Side-chain changes in an antibody Fv modelled against a Flavobacteriaceae response regulator

A tryptophan on a helix, in a patch otherwise rich in charged and amide side chains, was the most distinctive residue of the site. The target was a response regulator transcription factor from Flavobacteriaceae, possibly one domain of it, and the binder was an antibody Fv. All structures and outcomes described here came from computation, not measurement.

Target sequence: MKHSVVIVDDHVIFSQALTSLINTFENFEVIYTCKNGIDLMDKLKFEKNIPDVILMDTNMPQMNGFESMKWISNNHPDLKVLALSLEESEYAIIKMLKAGAKGYLLKDIEKTELETALNELINSGFYHSSNVTKVLIKSVMNEEPEINLKDNEIKFMQLACSEMTYKEIADTMCLSPKTIDGYRDTLFEKLNVKNRTGLVIYAIKNKFFAV

Starting heavy and light variable domains: VH: EVQLQESGPSLVKPSQTLSLTCSVTGDSLSNNAWSWIRKFPGNKLEYMGYIRYSGTTLYHPSLKSRISITRDTSKNQYYLQLNSVTTEDTATYYCASYGLDVWGAGTTVTVSS VL: DIVLTQSPATLSVTPGDSVSLSCRASQSIYSVLHWYQQKSHESPRLLIKYASRLESGIPSRFSGSGSGTDFTLSINSVETEDFGMYFCQQEYQAPVTFGGGTKLEIK

Predicted complex (target, then binder):
Amino acid sequence: MKHSVVIVDDHVIFSQALTSLINTFENFEVIYTCKNGIDLMDKLKFEKNIPDVILMDTNMPQMNGFESMKWISNNHPDLKVLALSLEESEYAIIKMLKAGAKGYLLKDIEKTELETALNELINSGFYHSSNVTKVLIKSVMNEEPEINLKDNEIKFMQLACSEMTYKEIADTMCLSPKTIDGYRDTLFEKLNVKNRTGLVIYAIKNKFFAV
Amino acid sequence: EVQLQESGPSLVKPSQTLSLTCSVTGDSLSNNAWSWIRKFPGNKLEYMGYIRYSGTTLYHPSLKSRISITRDTSKNQYYLQLNSVTTEDTATYYCASYGLDVWGAGTTVTVSS
Amino acid sequence: DIVLTQSPATLSVTPGDSVSLSCRASQSIYSVLHWYQQKSHESPRLLIKYASRLESGIPSRFSGSGSGTDFTLSINSVETEDFGMYFCQQEYQAPVTFGGGTKLEIK
Repeated sequence: MKHSVVIVDDHVIFSQALTSLINTFENFEVIYTCKNGIDLMDKLKFEKNIPDVILMDTNMPQMNGFESMKWISNNHPDLKVLALSLEESEYAIIKMLKAGAKGYLLKDIEKTELETALNELINSGFYHSSNVTKVLIKSVMNEEPEINLKDNEIKFMQLACSEMTYKEIADTMCLSPKTIDGYRDTLFEKLNVKNRTGLVIYAIKNKFFAV
Repeated sequence: EVQLQESGPSLVKPSQTLSLTCSVTGDSLSNNAWSWIRKFPGNKLEYMGYIRYSGTTLYHPSLKSRISITRDTSKNQYYLQLNSVTTEDTATYYCASYGLDVWGAGTTVTVSS
Repeated sequence: DIVLTQSPATLSVTPGDSVSLSCRASQSIYSVLHWYQQKSHESPRLLIKYASRLESGIPSRFSGSGSGTDFTLSINSVETEDFGMYFCQQEYQAPVTFGGGTKLEIK
């Protein structure tokens, strides 16, 4: 019996290639693709369109994979979703699994590993690669994720999402300008961002600042 | 053309169970998920929950302890049961498709002694 | 629960006027907001899905915009059949919730 698969990804060539690949698997068949979370929501309004498995890109316009996963967990809690991503950060992995994803795959996954992941998902309800397993073990053992933000670093980042100069931020926080320079440099390194614009984008993407 | 029609009592006494039926024509229950919505006096709408063909249900958290949505595929009908009603359950009750693009005409239920 | 706040509660206009109805969400719902019209003694009718996608059969004088927390339904050149109640609804996060409604009435 073939299990139905749906692909949610805004990259047409990748979706077509992945469809062709999955359709070579003995036990799986792609029944349709969606370009974003909204297209998926529309399809899922009809019972005939509900698949056994969803492969969902984490980075999509309008409604990204994380927000789509939250919606699925609340509205279709029995659907099995594997996240697909170019991104391998521990934060991204933990975020998607906590939202309800049953596994997290990199888009460069080999054919045989993808087939294994789909079979394990059907048979056991989860698939975790060795890398994802390591991330989960670190989280359980109270090892801090690679990105650990102190209260004052968060406060600085939030204030940096304004038109304030660094001197004005220092005055607001009642700290020296040198201390603020230290927070900035630390955050640039911790968050792998190159400038204030990158820091602001990070803060908005990760909901440290609401727009 | 899909059509939905609610039926049931227009008056229910407090502490009793409200039971409504939605009859679906022009489509099979197996082709969609099906919802109940109510509109209170004062125009407040509340989504009560849905049922899928598989029998899986999702209920509004405030109603979870007293609501039941069931179906009979042989009759192409689905049902609302709301236990232990109070006057606060007085409303117009609608059945609708899951996407809320097709609605029944609505039936007004008054909870009064 | 995500609260949808509609304003104004009542909007009195003359046919031919253009109007805008507001819906504000208590948290981001991205674009997962829908608009309904309900006339007296009728069931609700879906007008717009996902903030801006006009439903088939709905006149082009209706349009929607917004994302995140702030959404607008616009009616260009209101016609007499447009008077009634308008509701916004989100389905981003369970439970599904509706706004309190805006009554569009003749001046």

Residues are numbered sequentially along each chain; those marked heavy or light belong to the antibody. In the starting model, light CDR-L3 met the tryptophan, target Trp71, while light CDR-L2 lay against target Ile38, Asp39, Met41 and Asp42. Heavy CDR-H2 faced target Glu47, and heavy CDR-H3 rested on target Lys45. Each variant was made from, and compared with, the best design so far, called the template.

(1) Heavy Asn31→Arg altered a CDR-H1 residue that only grazed target Phe46 and Glu47. The variant was level with the template by the score and was not kept. Arginine stayed just as peripheral and formed no salt bridge with the glutamate, which probably explains why its charge added nothing.

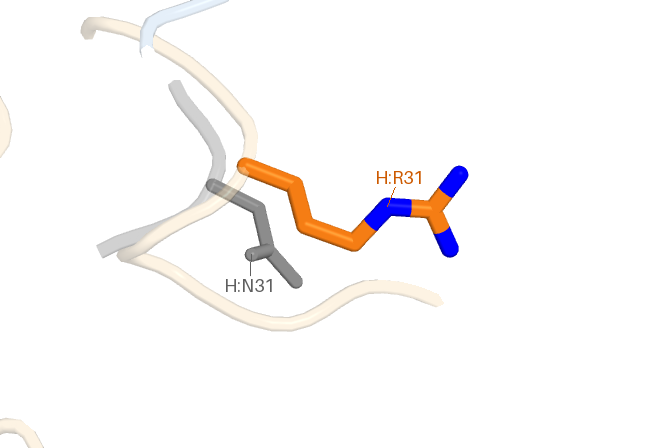
Heavy Asn31→Arg, with the old side chain gray and the new one orange; target residues, blue in the close-ups, were too distant to be drawn here. Only one of the repeated predictions is pictured each time, with dashes for its possible hydrogen bonds; the text follows the consensus of the predictions, so the two can differ.

(2) Heavy Tyr53→Arg was combined with light Tyr92→Phe. The heavy tyrosine, in CDR-H2, lay against target Glu47 and hydrogen-bonded to it through its own backbone. The light tyrosine, in CDR-L3, touched target Met63 and Glu67 and bonded to the Glu67 backbone. The pair was superior by the score and became the template. Heavy Arg53 added a bond to the Glu47 backbone, and heavy Arg52 gained a salt bridge with that residue. Light Phe92, lacking the hydroxyl, settled against target Lys70 and Trp71, its backbone bonding to Asn74 and Asn75. Either improved charge pairing or the relocated ring could have been responsible.

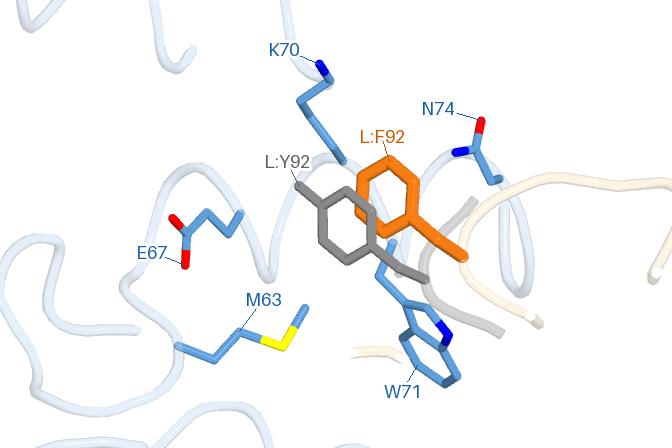
Light Tyr92→Phe with target Met63, Glu67, Lys70, Trp71 and Asn74.

(3) Heavy Gly99→His put a ring on a CDR-H3 position that had been in faint contact with target Lys45. By the score, the result was far inferior, and glycine stayed. Histidine pressed against the lysine, while heavy Arg53 lost its bond to the backbone of target Glu47. The added bulk may have displaced the heavy chain, or the loop may have needed glycine's flexibility.

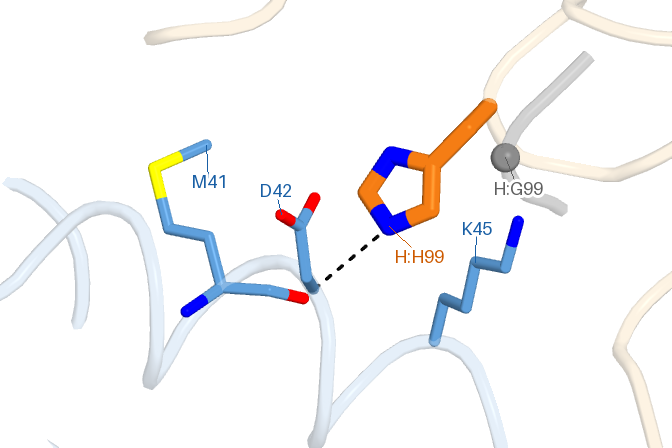
Heavy Gly99→His with target Met41, Asp42 and Lys45.

(4) Light Glu91→Gly and Phe92→Asp were made together. The glutamate's backbone bonded to target Trp71 and Asn75, and the phenylalanine covered target Lys70 and Trp71. This variant proved inferior by the score and was dropped. Gly91 kept only the Trp71 bond and Asp92 only a backbone bond to Asn75; light Val32 also left target Met63. Loss of the aromatic cover was a plausible cause, although a glycine-loosened loop could have contributed.

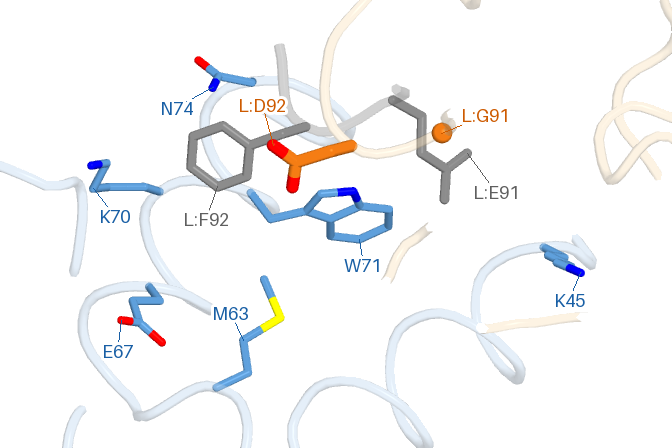
Light Glu91→Gly and Phe92→Asp with target Lys45, Met63, Glu67, Lys70, Trp71 and Asn74.

(5) Heavy Ser54→Phe and Gly99→Arg enlarged residues that brushed target Glu47 and Lys45, respectively. The score placed the variant as inferior, so neither change was adopted. Phe54 found no lasting partner, and Arg99 leaned on Lys45. Heavy Arg52 lost its bond to the target Asn75 backbone, and heavy Arg53 its bonds to Glu47. Crowding at position 99 would fit the histidine result, but the phenylalanine's share was unknown.

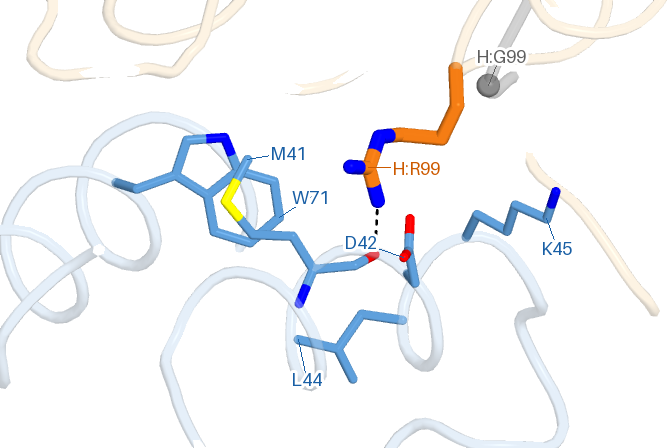
Heavy Gly99→Arg with target Met41, Asp42, Leu44, Lys45 and Trp71.

(6) Light Glu91→Trp replaced the CDR-L3 acid whose backbone bonded to target Trp71 and Asn75. Superior by the score, this variant became the template. Trp91 retained only the Trp71 bond, and the gains appeared elsewhere: heavy Asp101 formed a salt bridge with target Lys45, and light Val32 reached Trp71. Light Arg53 gained a bond to target Gln62 and lost its salt bridge with Asp42. Removing a charge that had no salt-bridge partner may have let the interface settle.

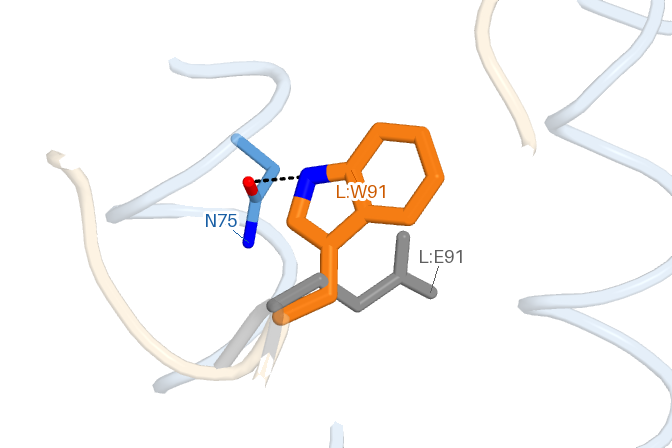
Light Glu91→Trp with target Asn75, the old binder laid onto the new pose.

(7) Light Tyr30→Ser was paired with light Arg53→Thr. The CDR-L1 tyrosine rested on target Glu67; the CDR-L2 arginine touched target Ile38, made a salt bridge with Asp39 and bonded to Gln62. The combination was inferior by the score and was discarded. Ser30 still met Glu67, now with a hydrogen bond, but Thr53 no longer engaged the target, and the salt bridge from heavy Asp101 to target Lys45 disappeared. Either shortened side chain could have accounted for the decline.

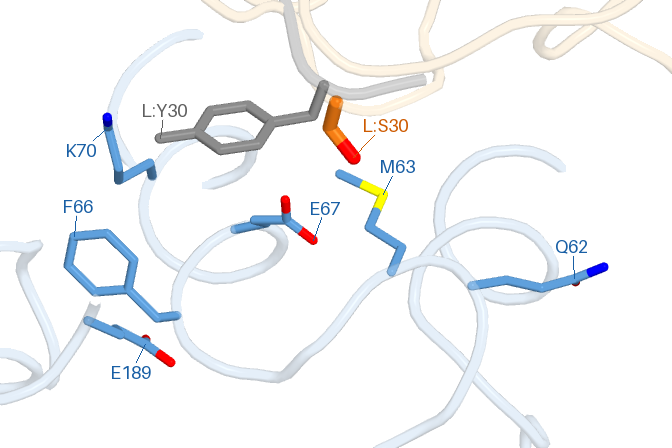
Light Tyr30→Ser with target Gln62, Met63, Phe66, Glu67, Lys70 and Glu189.

(8) Light Tyr30→Ser alone removed the ring lying on target Glu67. The template was retained, as the variant was inferior by the score. Serine still touched Glu67, but light Arg53 lost its bond to target Gln62. This change therefore sufficed for a decline, perhaps because a broad ring steadied this edge of the interface better than a small hydroxyl group.

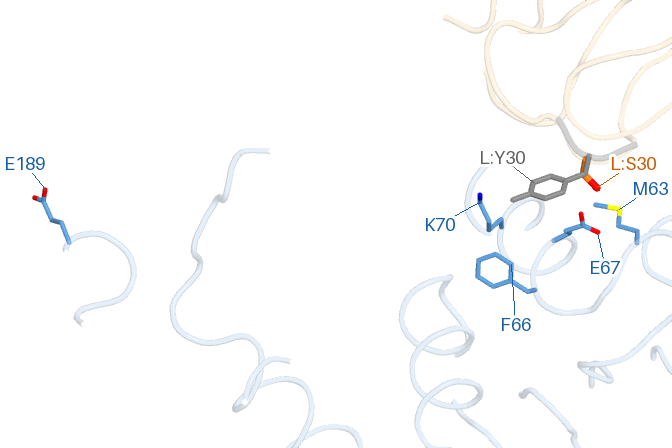
Light Tyr30→Ser with target Met63, Phe66, Glu67, Lys70 and Glu189.

(9) Light Ile29→Val, at a CDR-L1 position without persistent target contact, accompanied Tyr30→Ser, at the residue against target Glu67. An inferior score ruled the pair out. Val29 remained off the target, Ser30 touched Glu67, and light Val32 slipped away from target Trp71. Trimming the neighboring residue evidently did not make up for the missing ring.

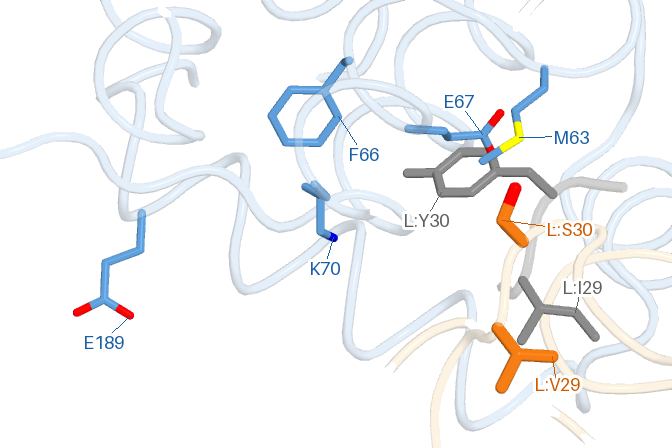
Light Ile29→Val and Tyr30→Ser with target Met63, Phe66, Glu67, Lys70 and Glu189.

(10) Light Tyr30→Ser was next joined by light Gln93→Glu. The tyrosine contacted target Glu67, and the CDR-L3 glutamine skimmed target Asn74. By the score this variant was inferior, and it was set aside. Ser30 hydrogen-bonded to Glu67 and Glu93 stayed marginal, while bonds were lost from light Tyr50 to target Asp42 and from light Arg53 to target Gln62. The serine, unfavorable on its own, was the likelier cause.

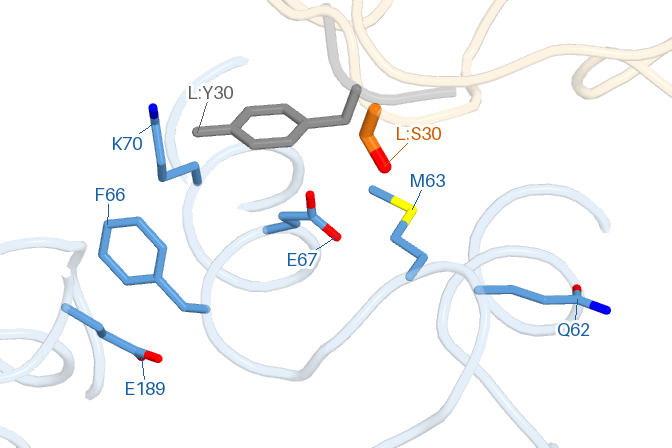
Light Tyr30→Ser with target Gln62, Met63, Phe66, Glu67, Lys70 and Glu189.

(11) Light Ile29→Val and Gln93→Glu changed one residue clear of the target and one at the fringe of target Asn74. The score was essentially unchanged, and the template stood. Val29 again stayed clear, Glu93 moved against Asn74, and light Phe92 reached target Met63, but light Tyr50 lost its bond to target Asp42. That the pair was tolerated further implicated Ser30 in the preceding declines.

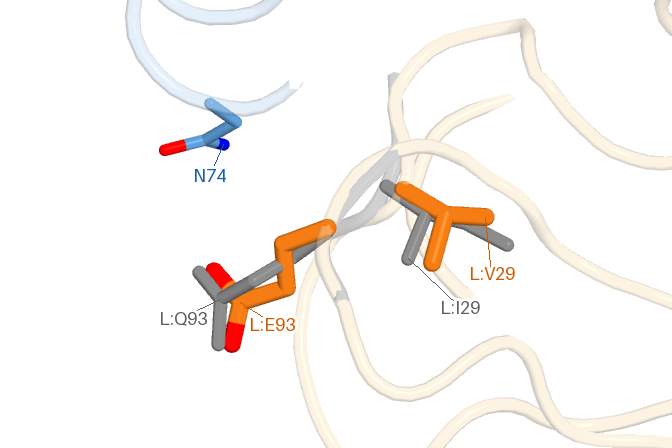
Light Ile29→Val and Gln93→Glu with target Asn74.

(12) Heavy Arg52→Ser shortened the CDR-H2 residue that formed a salt bridge with target Glu47 and bonded to the backbone of target Asn75. The variant was far inferior by the score and was rejected. Serine hydrogen-bonded to Glu47 but supplied neither the charge nor the reach to Asn75. Heavy Asn31 lost its backbone-to-backbone bond with Glu47, and a new contact between heavy Arg53 and target Lys48 did not compensate. The arginine appeared to tie separate stretches of the target to one loop.

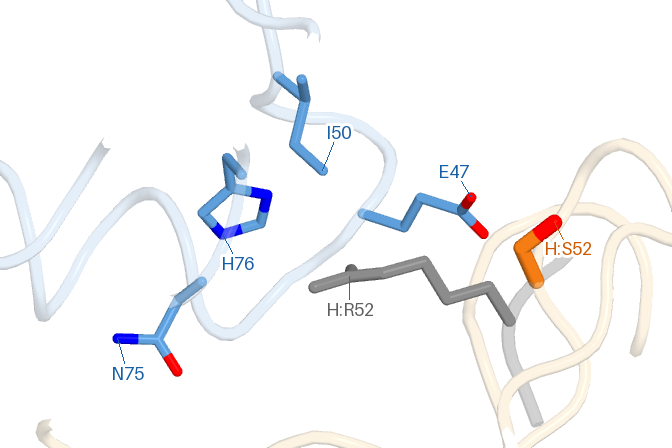
Heavy Arg52→Ser with target Glu47, Ile50, Asn75 and His76.

(13) Light Gln93→Glu was combined with Pro95→Val in CDR-L3. The glutamine lay at the edge of target Asn74, and the proline had no regular target contact. The score rated this pair superior, and it became the template. Glu93 only grazed target Asn74 and Asn75, and Val95 stayed off the target, so the contacts did not explain the gain. Replacing proline might have relaxed the loop, but neither change was tested alone.

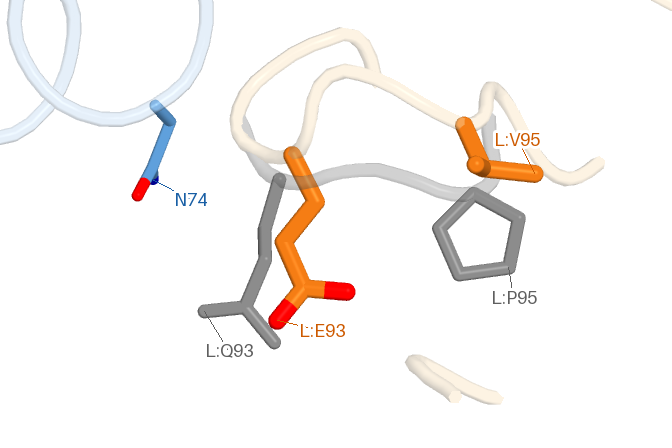
Light Gln93→Glu and Pro95→Val with target Asn74.

(14) Heavy Ser30→Asn, in CDR-H1, and heavy Gly99→Asp replaced residues in glancing contact with target Glu47 and Lys45, respectively. The variant came out inferior by the score and was not carried forward. Asn30 remained peripheral, and Asp99 lay against Lys45 without forming a salt bridge. Light Trp91 lost a contact it had by then made with that lysine, and the heavy Arg53 backbone released Glu47. With basic, acidic and ring side chains all faring poorly, position 99 seemed limited by space or backbone shape more than by charge.

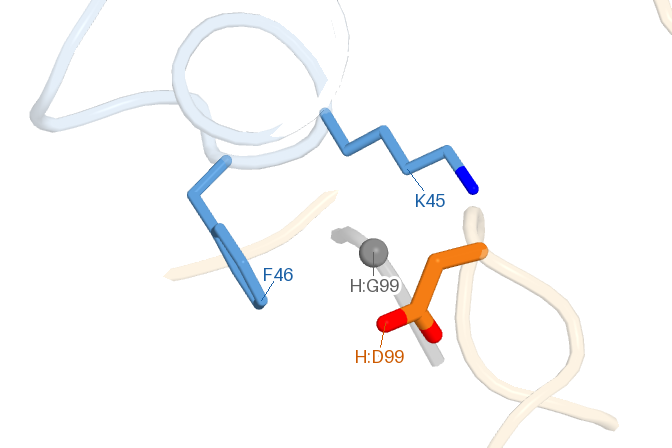
Heavy Gly99→Asp with target Lys45 and Phe46.

(15) Light Trp91→Asn removed an indole that, in this template, lay against target Lys45 and Trp71, with its backbone bonded to Trp71. The two designs were comparable by the score, and tryptophan was kept. Asn91 gave up the packing but made backbone bonds to both Trp71 and target Asn75. The earlier benefit at this position may thus have owed more to losing the acid than to gaining a ring.

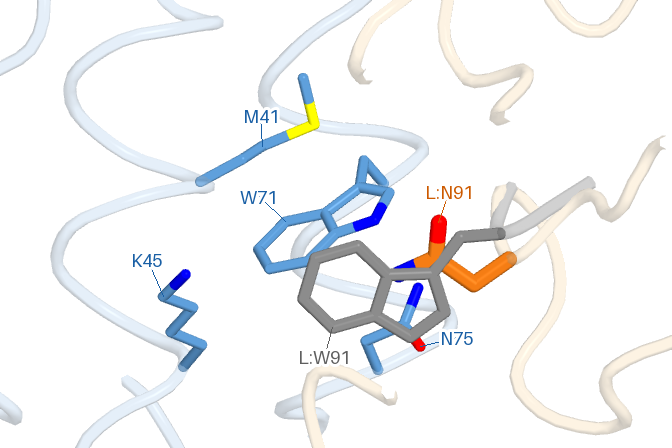
Light Trp91→Asn with target Met41, Lys45, Trp71 and Asn75.

(16) Light Trp91→Asp and Phe92→Asp replaced the rings that together covered target Lys45, Lys70 and Trp71. Far inferior by the score, the variant was abandoned. The aspartates made only backbone bonds, from position 91 to target Trp71 and Asn75 and from position 92 to Asn74. Heavy Asp101 lost its salt bridge with Lys45, and light Tyr50 its bond to target Asp42, although heavy Arg52 gained a bond to target His76. Since asparagine was tolerated at 91, the cost probably came from added negative charge, loss of Phe92, or both.

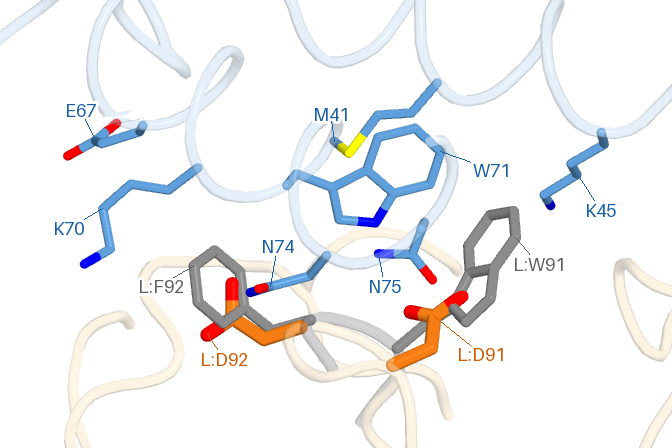
Light Trp91→Asp and Phe92→Asp with target Met41, Lys45, Glu67, Lys70, Trp71, Asn74 and Asn75.

(17) Light Phe92→Leu and Ala94→Arg altered the ring on target Lys70 and Trp71 and the small CDR-L3 residue against target Asn75. The outcome was inferior by the score, leaving the template in place. Leu92 kept contact with Trp71 but lost Lys70 and the backbone bond to Asn74. Arg94 spread over Asn74 and Asn75, and light Trp91 no longer rested against Trp71. Leucine may have covered too little surface, or arginine may have crowded the loop.

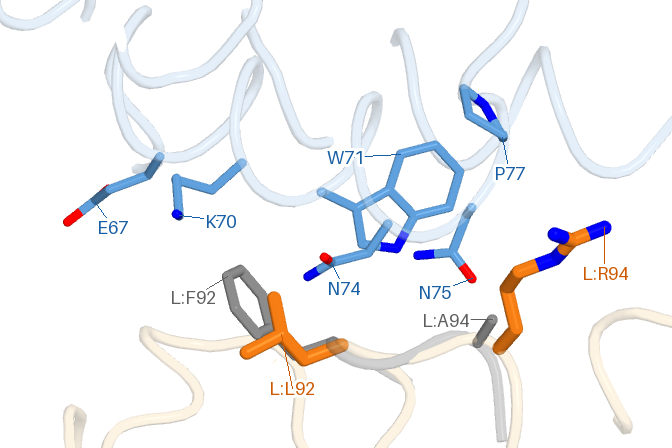
Light Phe92→Leu and Ala94→Arg with target Glu67, Lys70, Trp71, Asn74, Asn75 and Pro77.

The best design overall was variant 13, which carried heavy Tyr53→Arg and light Glu91→Trp, Tyr92→Phe, Gln93→Glu and Pro95→Val. It was far superior to the starting Fv by the score, and its interface was predicted with confidence.

Final sequences: VH: EVQLQESGPSLVKPSQTLSLTCSVTGDSLSNNAWSWIRKFPGNKLEYMGYIRRSGTTLYHPSLKSRISITRDTSKNQYYLQLNSVTTEDTATYYCASYGLDVWGAGTTVTVSS VL: DIVLTQSPATLSVTPGDSVSLSCRASQSIYSVLHWYQQKSHESPRLLIKYASRLESGIPSRFSGSGSGTDFTLSINSVETEDFGMYFCQQWFEAVVTFGGGTKLEIK

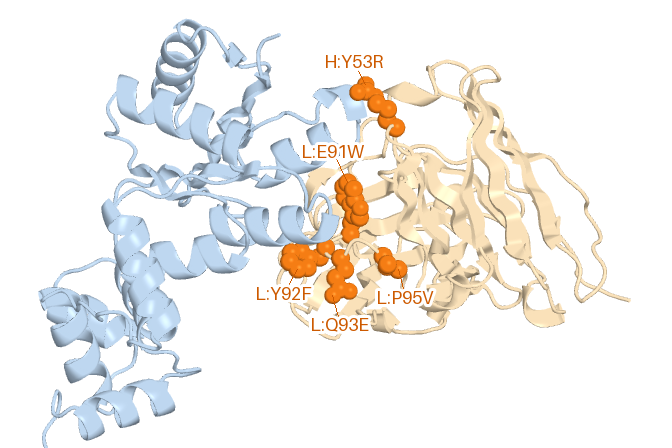
The whole final complex, with the target pale blue, the binder pale orange and side chains that differ from the start as orange spheres.

Around target Glu47, the predictions favored long, positively charged side chains. Heavy Arg52, which also reached the target Asn75 backbone, had the clearest support, whereas heavy Arg53 arrived only as part of a pair. Beside target Lys45, they favored glycine at heavy 99, with heavy Tyr98 resting on the lysine and heavy Asp101 pairing with its charge.

Around target Trp71, the favored arrangement was nonpolar contact from light Val32 and Phe92, supported by CDR-L3 backbone hydrogen bonds to Trp71, Asn74 and Asn75. Light 91 accepted uncharged tryptophan or asparagine. Light Glu93 and Val95 were favored together, for reasons the contacts left unclear. Tyrosine was preferred to serine at light 30, against target Glu67. Light Lys49, Tyr50 and Arg53 completed the modelled interface at target Ile38, Met41, Asp42 and Gln62, though none was varied alone.

The predictions argued against shortening heavy Arg52 or light Tyr30 to serine, adding a side chain at heavy 99, and placing acids at light 91 and 92.